The target was a glutaredoxin domain-containing protein from commelinids.

Target sequence: MQGGGGVSCAVAGEAPVVGPGPRRLGLTIDPAGDVEAPEERIGRLVRESPVVIFARRGCCMCHVMRRLLAAVGAHATVIELEEAAEEAAASAAAAAAVPALFVGGAPVGGLDGLMGLHLSGRLVPRLREVGALYG

Starting minibinder: MEDITIEEIIEELEKLKKENSGNPEIKELLDIFIKLVKKYLKNPDNKKRLIKKIKEFVKIIKETVKEIKEEEAG

The two are predicted to dock like this:
């Protein structure tokens, strides 16, 4: 009977091997080496994206919002919210329920807010101002 | 050539909602849009300008509903 003597000898598996070819040389440096708080993540994504929608996966209203923005020549970055804490952080930042749209860092609201902005004639000028139009 | 009234658009949306009554997400989307269209009818100064944009929304919604139904059908 061959004994199953457990030897925890984890060699070479821990060495970060920087091989030839394309690599990610610390481009994802974590300043604290810790998970970003939901509020910090929402704030960062809002600042990094000219047009961003926070929504649950499979959101029908988000799909309509994306298509409306595409029809006027804008590409929206959609961030899928997977946890209640993320959803709460996005709703707090937007002062509105998800799906929540931000343009140039400013909250627009949900489908009602987007349609209202477009009907008032302010959507396309706002998108042009933030550099989000492809036409 | 574009003389469809807002009321006719609402009738079209209500028909689409009825045709999709088996899908709660589509039904909710159409309820929201119908409510928005009715709200904007209260501003008569913008009625002609709004009708064109509302027609654009109707087109987008119908395309989205079609895409959802095609994904469900396979």

All structures and effects described here were computed, and none was measured in an experiment.

The first mutant put valine in place of both Ile32 and Thr64 of the binder, and the modelled interface improved. Val32 still met the target's Met61. Binder Val64 gave up threonine's hydrogen bond to target Arg67 but stayed against target His63 and Val64, a partly nonpolar patch that may suit it. Binder Tyr40 also gained a hydrogen bond to the target's Asp112 backbone. Both edits were kept.

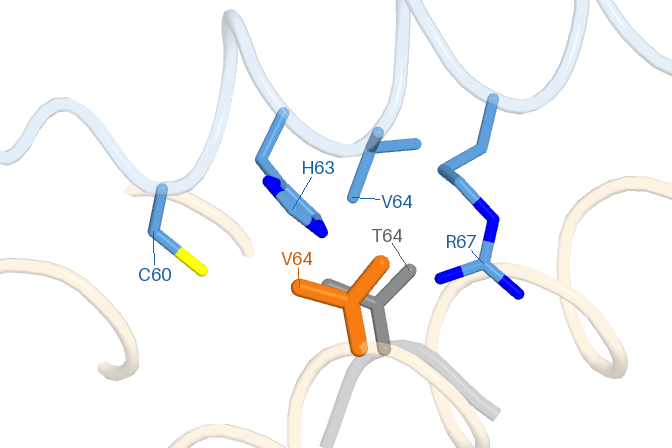
Valine in place of binder Thr64 beside target His63, Val64 and Arg67, with the old side chain gray, the new one orange and target residues blue. Throughout, dashed lines are the polar contacts of just the one model drawn; only those that persist from model to model count as bonds in the text.

With lysine in place of Glu25 and arginine in place of Lys53, predicted binding was weaker than for the best design so far. Lys25 still touched target Cys60 despite the reversed charge. Arg53 lay against target His118 and Leu119 but lacked lysine's hydrogen bond to the His118 backbone. Either edit could have been responsible, and neither was retained.

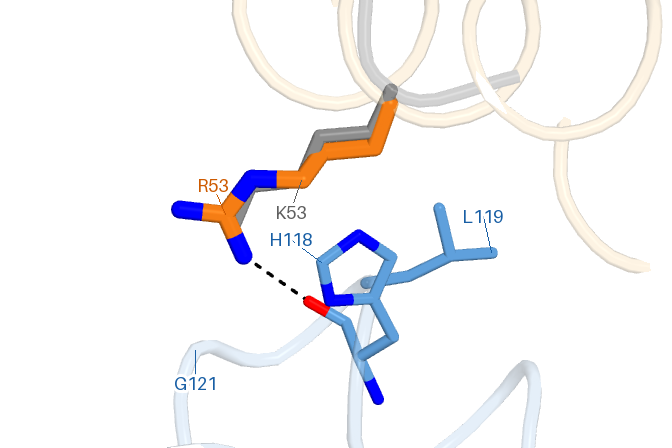
Arginine in place of binder Lys53, with target His118, Leu119 and Gly121.

Leucine in place of both Tyr40 and Phe57 left the modelled interface about as good as before. Leu40 lost tyrosine's hydrogen bonds to the target backbone at Asp112 and Gly116, and only grazed target Leu119. Leu57 kept the ring's contacts with target Leu68, Met115 and His118 and added Leu119, perhaps compensating. The best design so far stood.

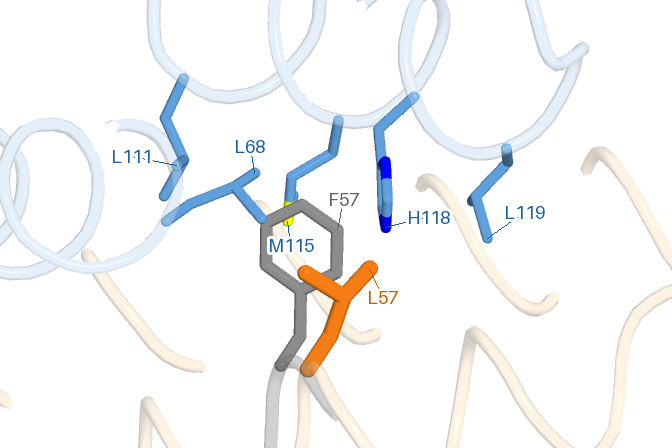
Leucine in place of binder Phe57, among target Leu68, Leu111, Met115, His118 and Leu119.

The next mutant, with phenylalanine in place of Leu50 and arginine in place of both Glu67 and Ile68, was computed to be favorable. Phe50 offered target Leu119 a broader nonpolar face. Arg68 stayed against target Cys60 and reached the backbone of the target's loop residue Gly58 with a hydrogen bond. Elsewhere, binder Lys39 formed a salt bridge with target Asp112, and Tyr40 hydrogen-bonded to that same side chain. These gains apparently outweighed a cost at binder position 67, where a salt bridge to the target's Arg67 gave way to two neighboring positive charges. All three edits were carried forward.

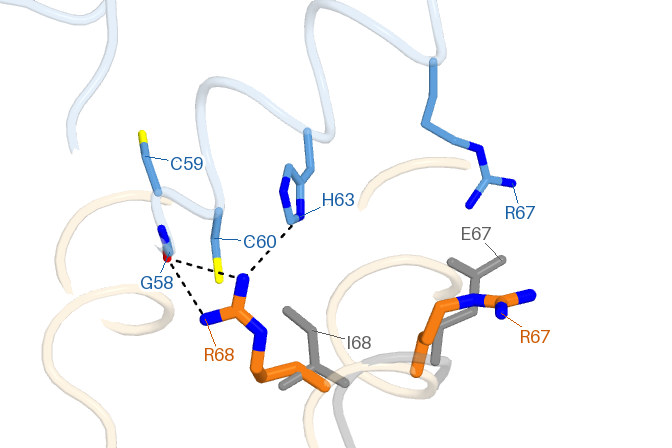
Arginine in place of binder Ile68 and Glu67, near target Gly58, Cys60 and Arg67.

Arginine in place of Ile26, together with phenylalanine in place of Tyr40, made predicted binding much weaker. Arg26 made fuller contact with target Cys60, although binder Leu29 lost its own. Without a hydroxyl, Phe40 made no hydrogen bonds to target Asp112 or Gly116, and it also left Met115. Losing that polar anchor was a plausible cause, and the mutant was dropped.

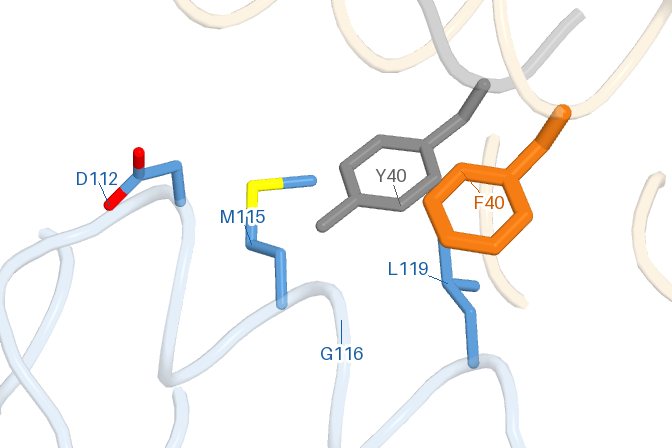
Phenylalanine in place of binder Tyr40, with target Asp112, Met115, Gly116 and Leu119.

The modelled interface deteriorated with glutamine in place of Glu28 and glutamate in place of Phe50. Gln28 preserved the contact with target Met61, whereas Glu50 scarcely reached target Leu119. A carboxylate is a poor partner for leucine, which made position 50 the likelier culprit. Both edits were discarded.

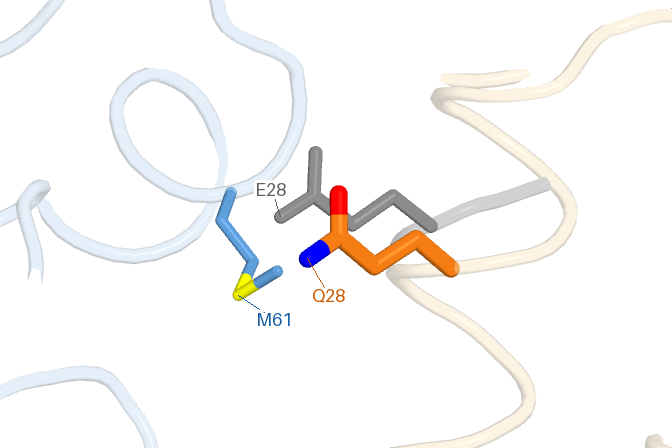
Glutamine in place of binder Glu28, next to target Met61.

Valine in place of Pro44 and arginine in place of Lys53 gave stronger predicted binding. Position 44, in a binder loop, had no lasting target contact with either residue. This time Arg53 kept the hydrogen bond to the target's His118 backbone, along with its contacts with His118 and Leu119. The contacts did not explain the gain, but they showed that arginine could fit here, casting suspicion on Lys25 in the earlier pairing. This became the best design so far.

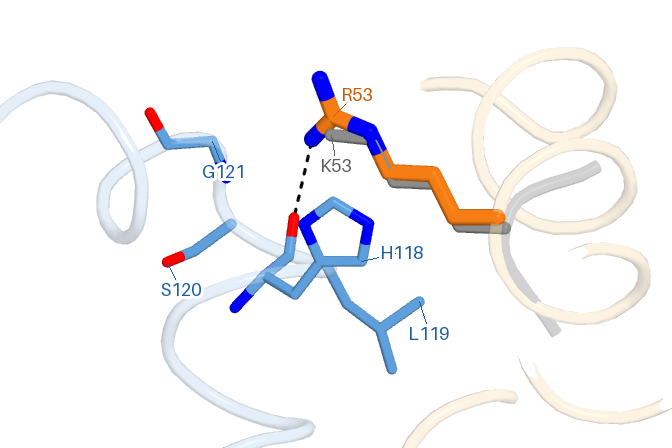
Arginine in place of binder Lys53, beside target His118, Leu119, Ser120 and Gly121.

A mutant with lysine in place of Glu25, methionine in place of Ile54 and leucine in place of Phe57 was computed to be highly unfavorable. Lys25 loosened its contact with target Cys60, as did Met54 with target Leu119. Leu57 picked up Leu119 but lost target Leu111, which the larger ring had reached. The salt bridge from binder Lys39 to target Asp112 also broke. With losses so widespread, no single edit could be blamed, and none was kept.

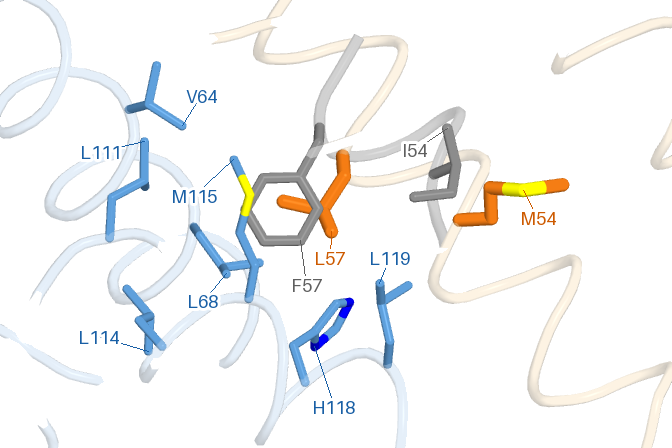
Leucine in place of binder Phe57 and methionine in place of Ile54, near target Leu68, Leu111, Met115, His118 and Leu119.

Predicted binding was also far weaker with alanine in place of Leu36, leucine in place of Phe50 and lysine in place of Arg53. The two reversions kept their contacts around target His118 and Leu119. Alanine, however, touched only Met115 on the target, where leucine had also covered Leu111 and Asp112. Thinner packing there probably contributed, though the reversions may have mattered too. The mutant was set aside.

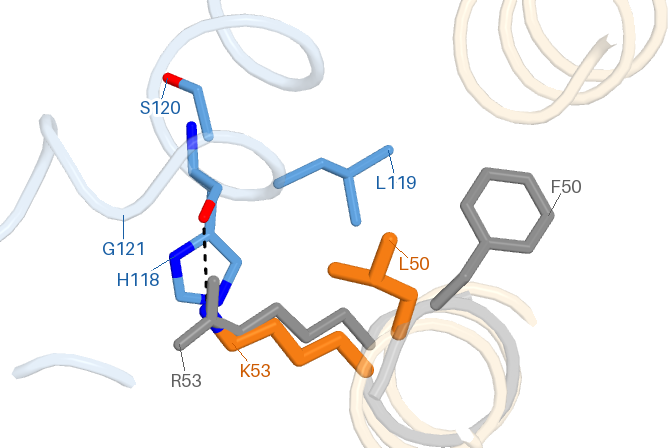
Lysine in place of binder Arg53 and leucine in place of Phe50, by target His118 and Leu119.

Phenylalanine in place of Val37, with alanine in place of Glu71, was computed to be unfavorable. The added bulk at 37 bought nothing, as the ring merely brushed target Met115, just as valine had. Position 71 made no sustained contact either way. Binder Phe57 lost touch with target Leu111, hinting at an indirect effect, and neither edit went forward.

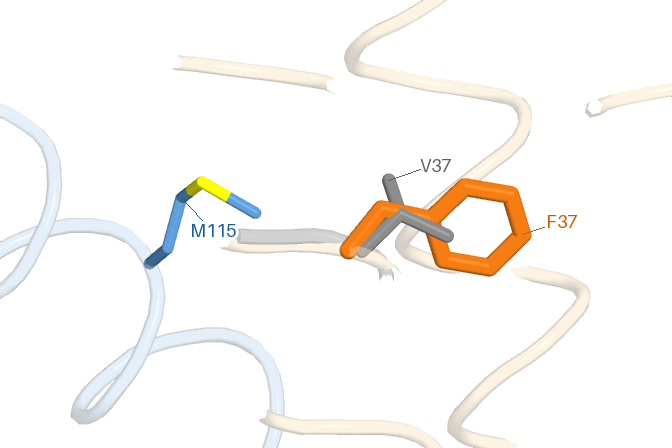
Phenylalanine in place of binder Val37, near target Met115.

When lysine in place of Glu25 was paired with leucine in place of Tyr40, the modelled interface deteriorated sharply. Lys25 only skimmed target Arg57, Gly58 and Cys60, and a positive charge may be unwelcome near that arginine. Leu40 still met target Met115 and Leu119 but lost both hydrogen bonds to Asp112, and binder Lys39 lost its salt bridge. The pair was rejected.

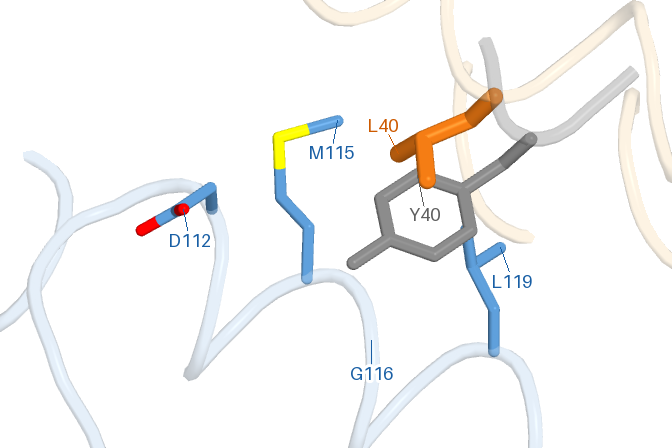
Leucine in place of binder Tyr40, facing target Asp112, Met115, Gly116 and Leu119.

Leucine in place of Tyr40, this time with glutamate in place of Arg67, gave much weaker predicted binding and was not adopted. Binder Glu67 restored the salt bridge to target Arg67, yet the bonds from positions 39 and 40 to target Asp112 vanished again. Leu40 had been tolerated earlier alongside Leu57, before Lys39 and Tyr40 engaged the Asp112 side chain, so tyrosine may have become more valuable as that network formed.

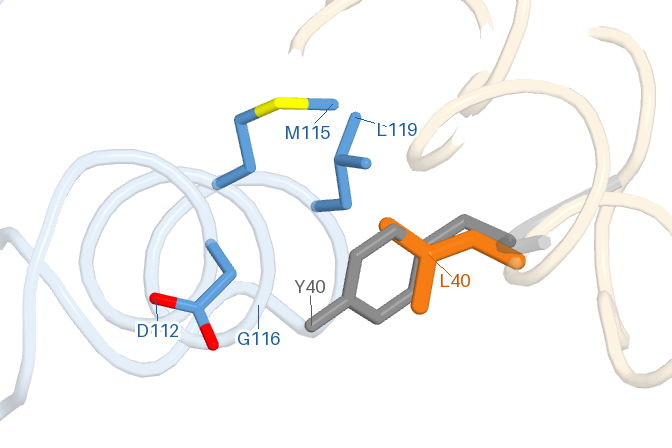
Leucine in place of binder Tyr40, shown with target Asp112, Met115, Gly116 and Leu119.

Arginine in place of Lys17 and leucine in place of Phe50 were computed to be strongly unfavorable. Position 17, on the binder's first helix, had no persistent target contact, and Leu50 still met target Leu119. However, binder Lys39 and Tyr40 each lost a bond to target Asp112, and Leu29 left target Cys60. The larger ring may have helped seat the binder, although the edits were not separated. Lys17 and Phe50 stayed.

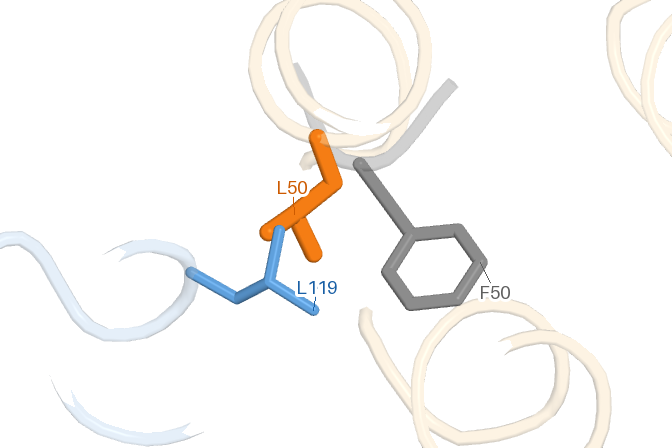
Leucine in place of binder Phe50, against target Leu119.

With lysine in place of Glu25 and tyrosine in place of Phe33, the modelled interface deteriorated markedly. The binder shifted on the target: Tyr33 kept Met115 but exchanged Leu111 for Leu119, while Lys25 hardly reached Cys60 and Met61. Binder Leu29 and Val32 lost their respective contacts with those last two residues. A hydroxyl may have fitted poorly against the target's nonpolar Leu111, though Lys25 could share the blame. This mutant too was dropped.

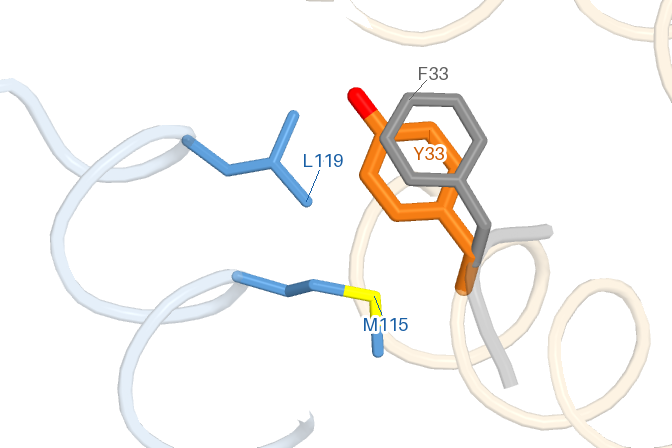
Tyrosine in place of binder Phe33 near target Met115 and Leu119, with the old binder laid onto the new pose.

Combining lysine in place of Glu25, methionine in place of Glu28 and leucine in place of Tyr40 weakened predicted binding greatly. Met28 touched target Met61, as glutamate had, with no new partner. Lys25 again made only glancing contacts, and the bonds to target Asp112 from positions 39 and 40 were again missing. The best design so far was unchanged.

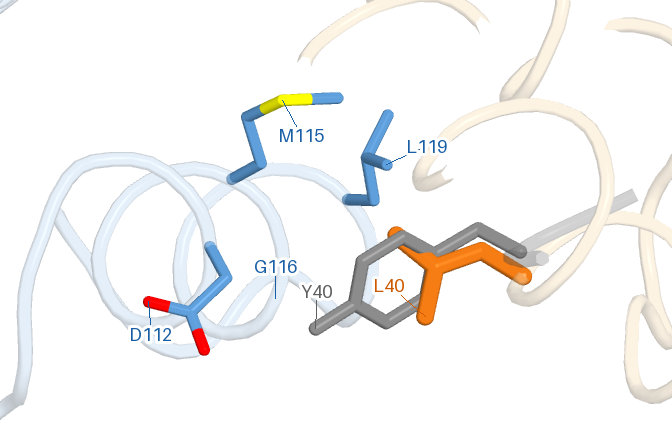
Leucine in place of binder Tyr40, alongside target Asp112, Met115, Gly116 and Leu119.

Leucine in place of Tyr40 and asparagine in place of Arg68 were computed to be very unfavorable, and were not kept. Leu40 retained only target Leu119, and Lys39 again parted from target Asp112. The shorter Asn68 lost the hydrogen bond to the target's Gly58 backbone and nearly lost Cys60. Polar anchors at both ends of the interface had thus gone together.

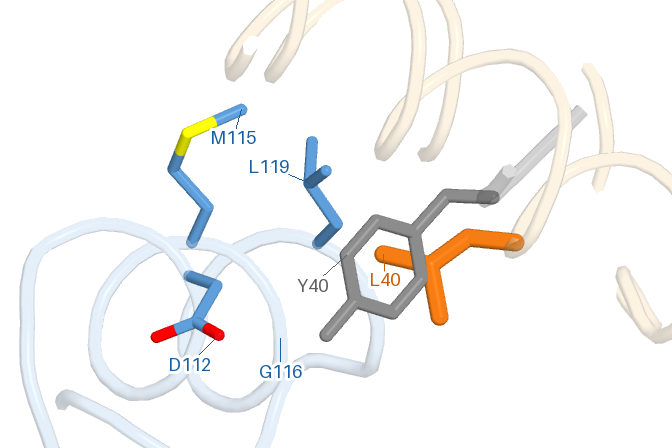
Leucine in place of binder Tyr40, near target Asp112, Met115, Gly116 and Leu119.

The best design overall came from the seventh mutant and carried Val32, Val44, Phe50, Arg53, Val64, Arg67 and Arg68. Its interface was modelled with confidence, and its predicted binding was far stronger than that of the starting design.

Final sequence: MEDITIEEIIEELEKLKKENSGNPEIKELLDVFIKLVKKYLKNVDNKKRFIKRIKEFVKIIKEVVKRRKEEEAG

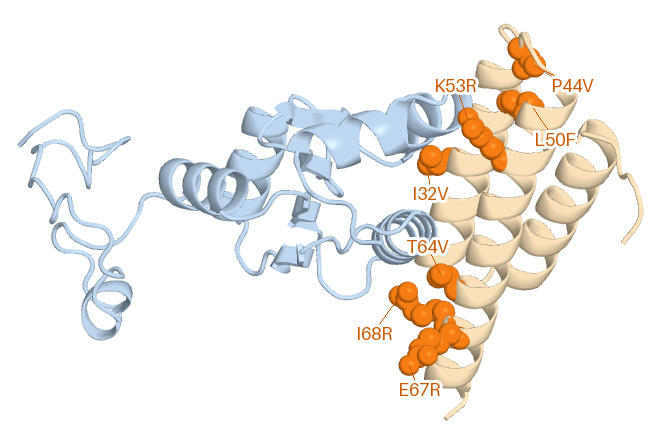
The whole final complex, with the target pale blue, the binder pale orange and the side chains that differ from the start as orange spheres.

For this target, the predictions favored two binder helices with a nonpolar center and polar anchors around it. Binder Leu29, Val32, Ile60, Ile61 and Val64 covered the target helix running from Cys60 to Leu68. Binder Phe33, Leu36, Phe50, Ile54 and Phe57 supplied bulky hydrophobic side chains for target Leu111, Met115 and Leu119. The favored anchors were Tyr40 and Lys39 at target Asp112, a long basic residue at 53 for the target's His118 backbone, Arg68 for its Gly58 backbone, and Glu63 opposite its Arg67.

The predictions argued against replacing Tyr40 once its Asp112 network had formed, shrinking Leu36, putting leucine or a negative charge at 50, adding a hydroxyl at 33, or placing lysine at 25. Every edit was tested in combination, so these preferences remained inferences, best supported where the pattern recurred, at binder positions 25, 40 and 50.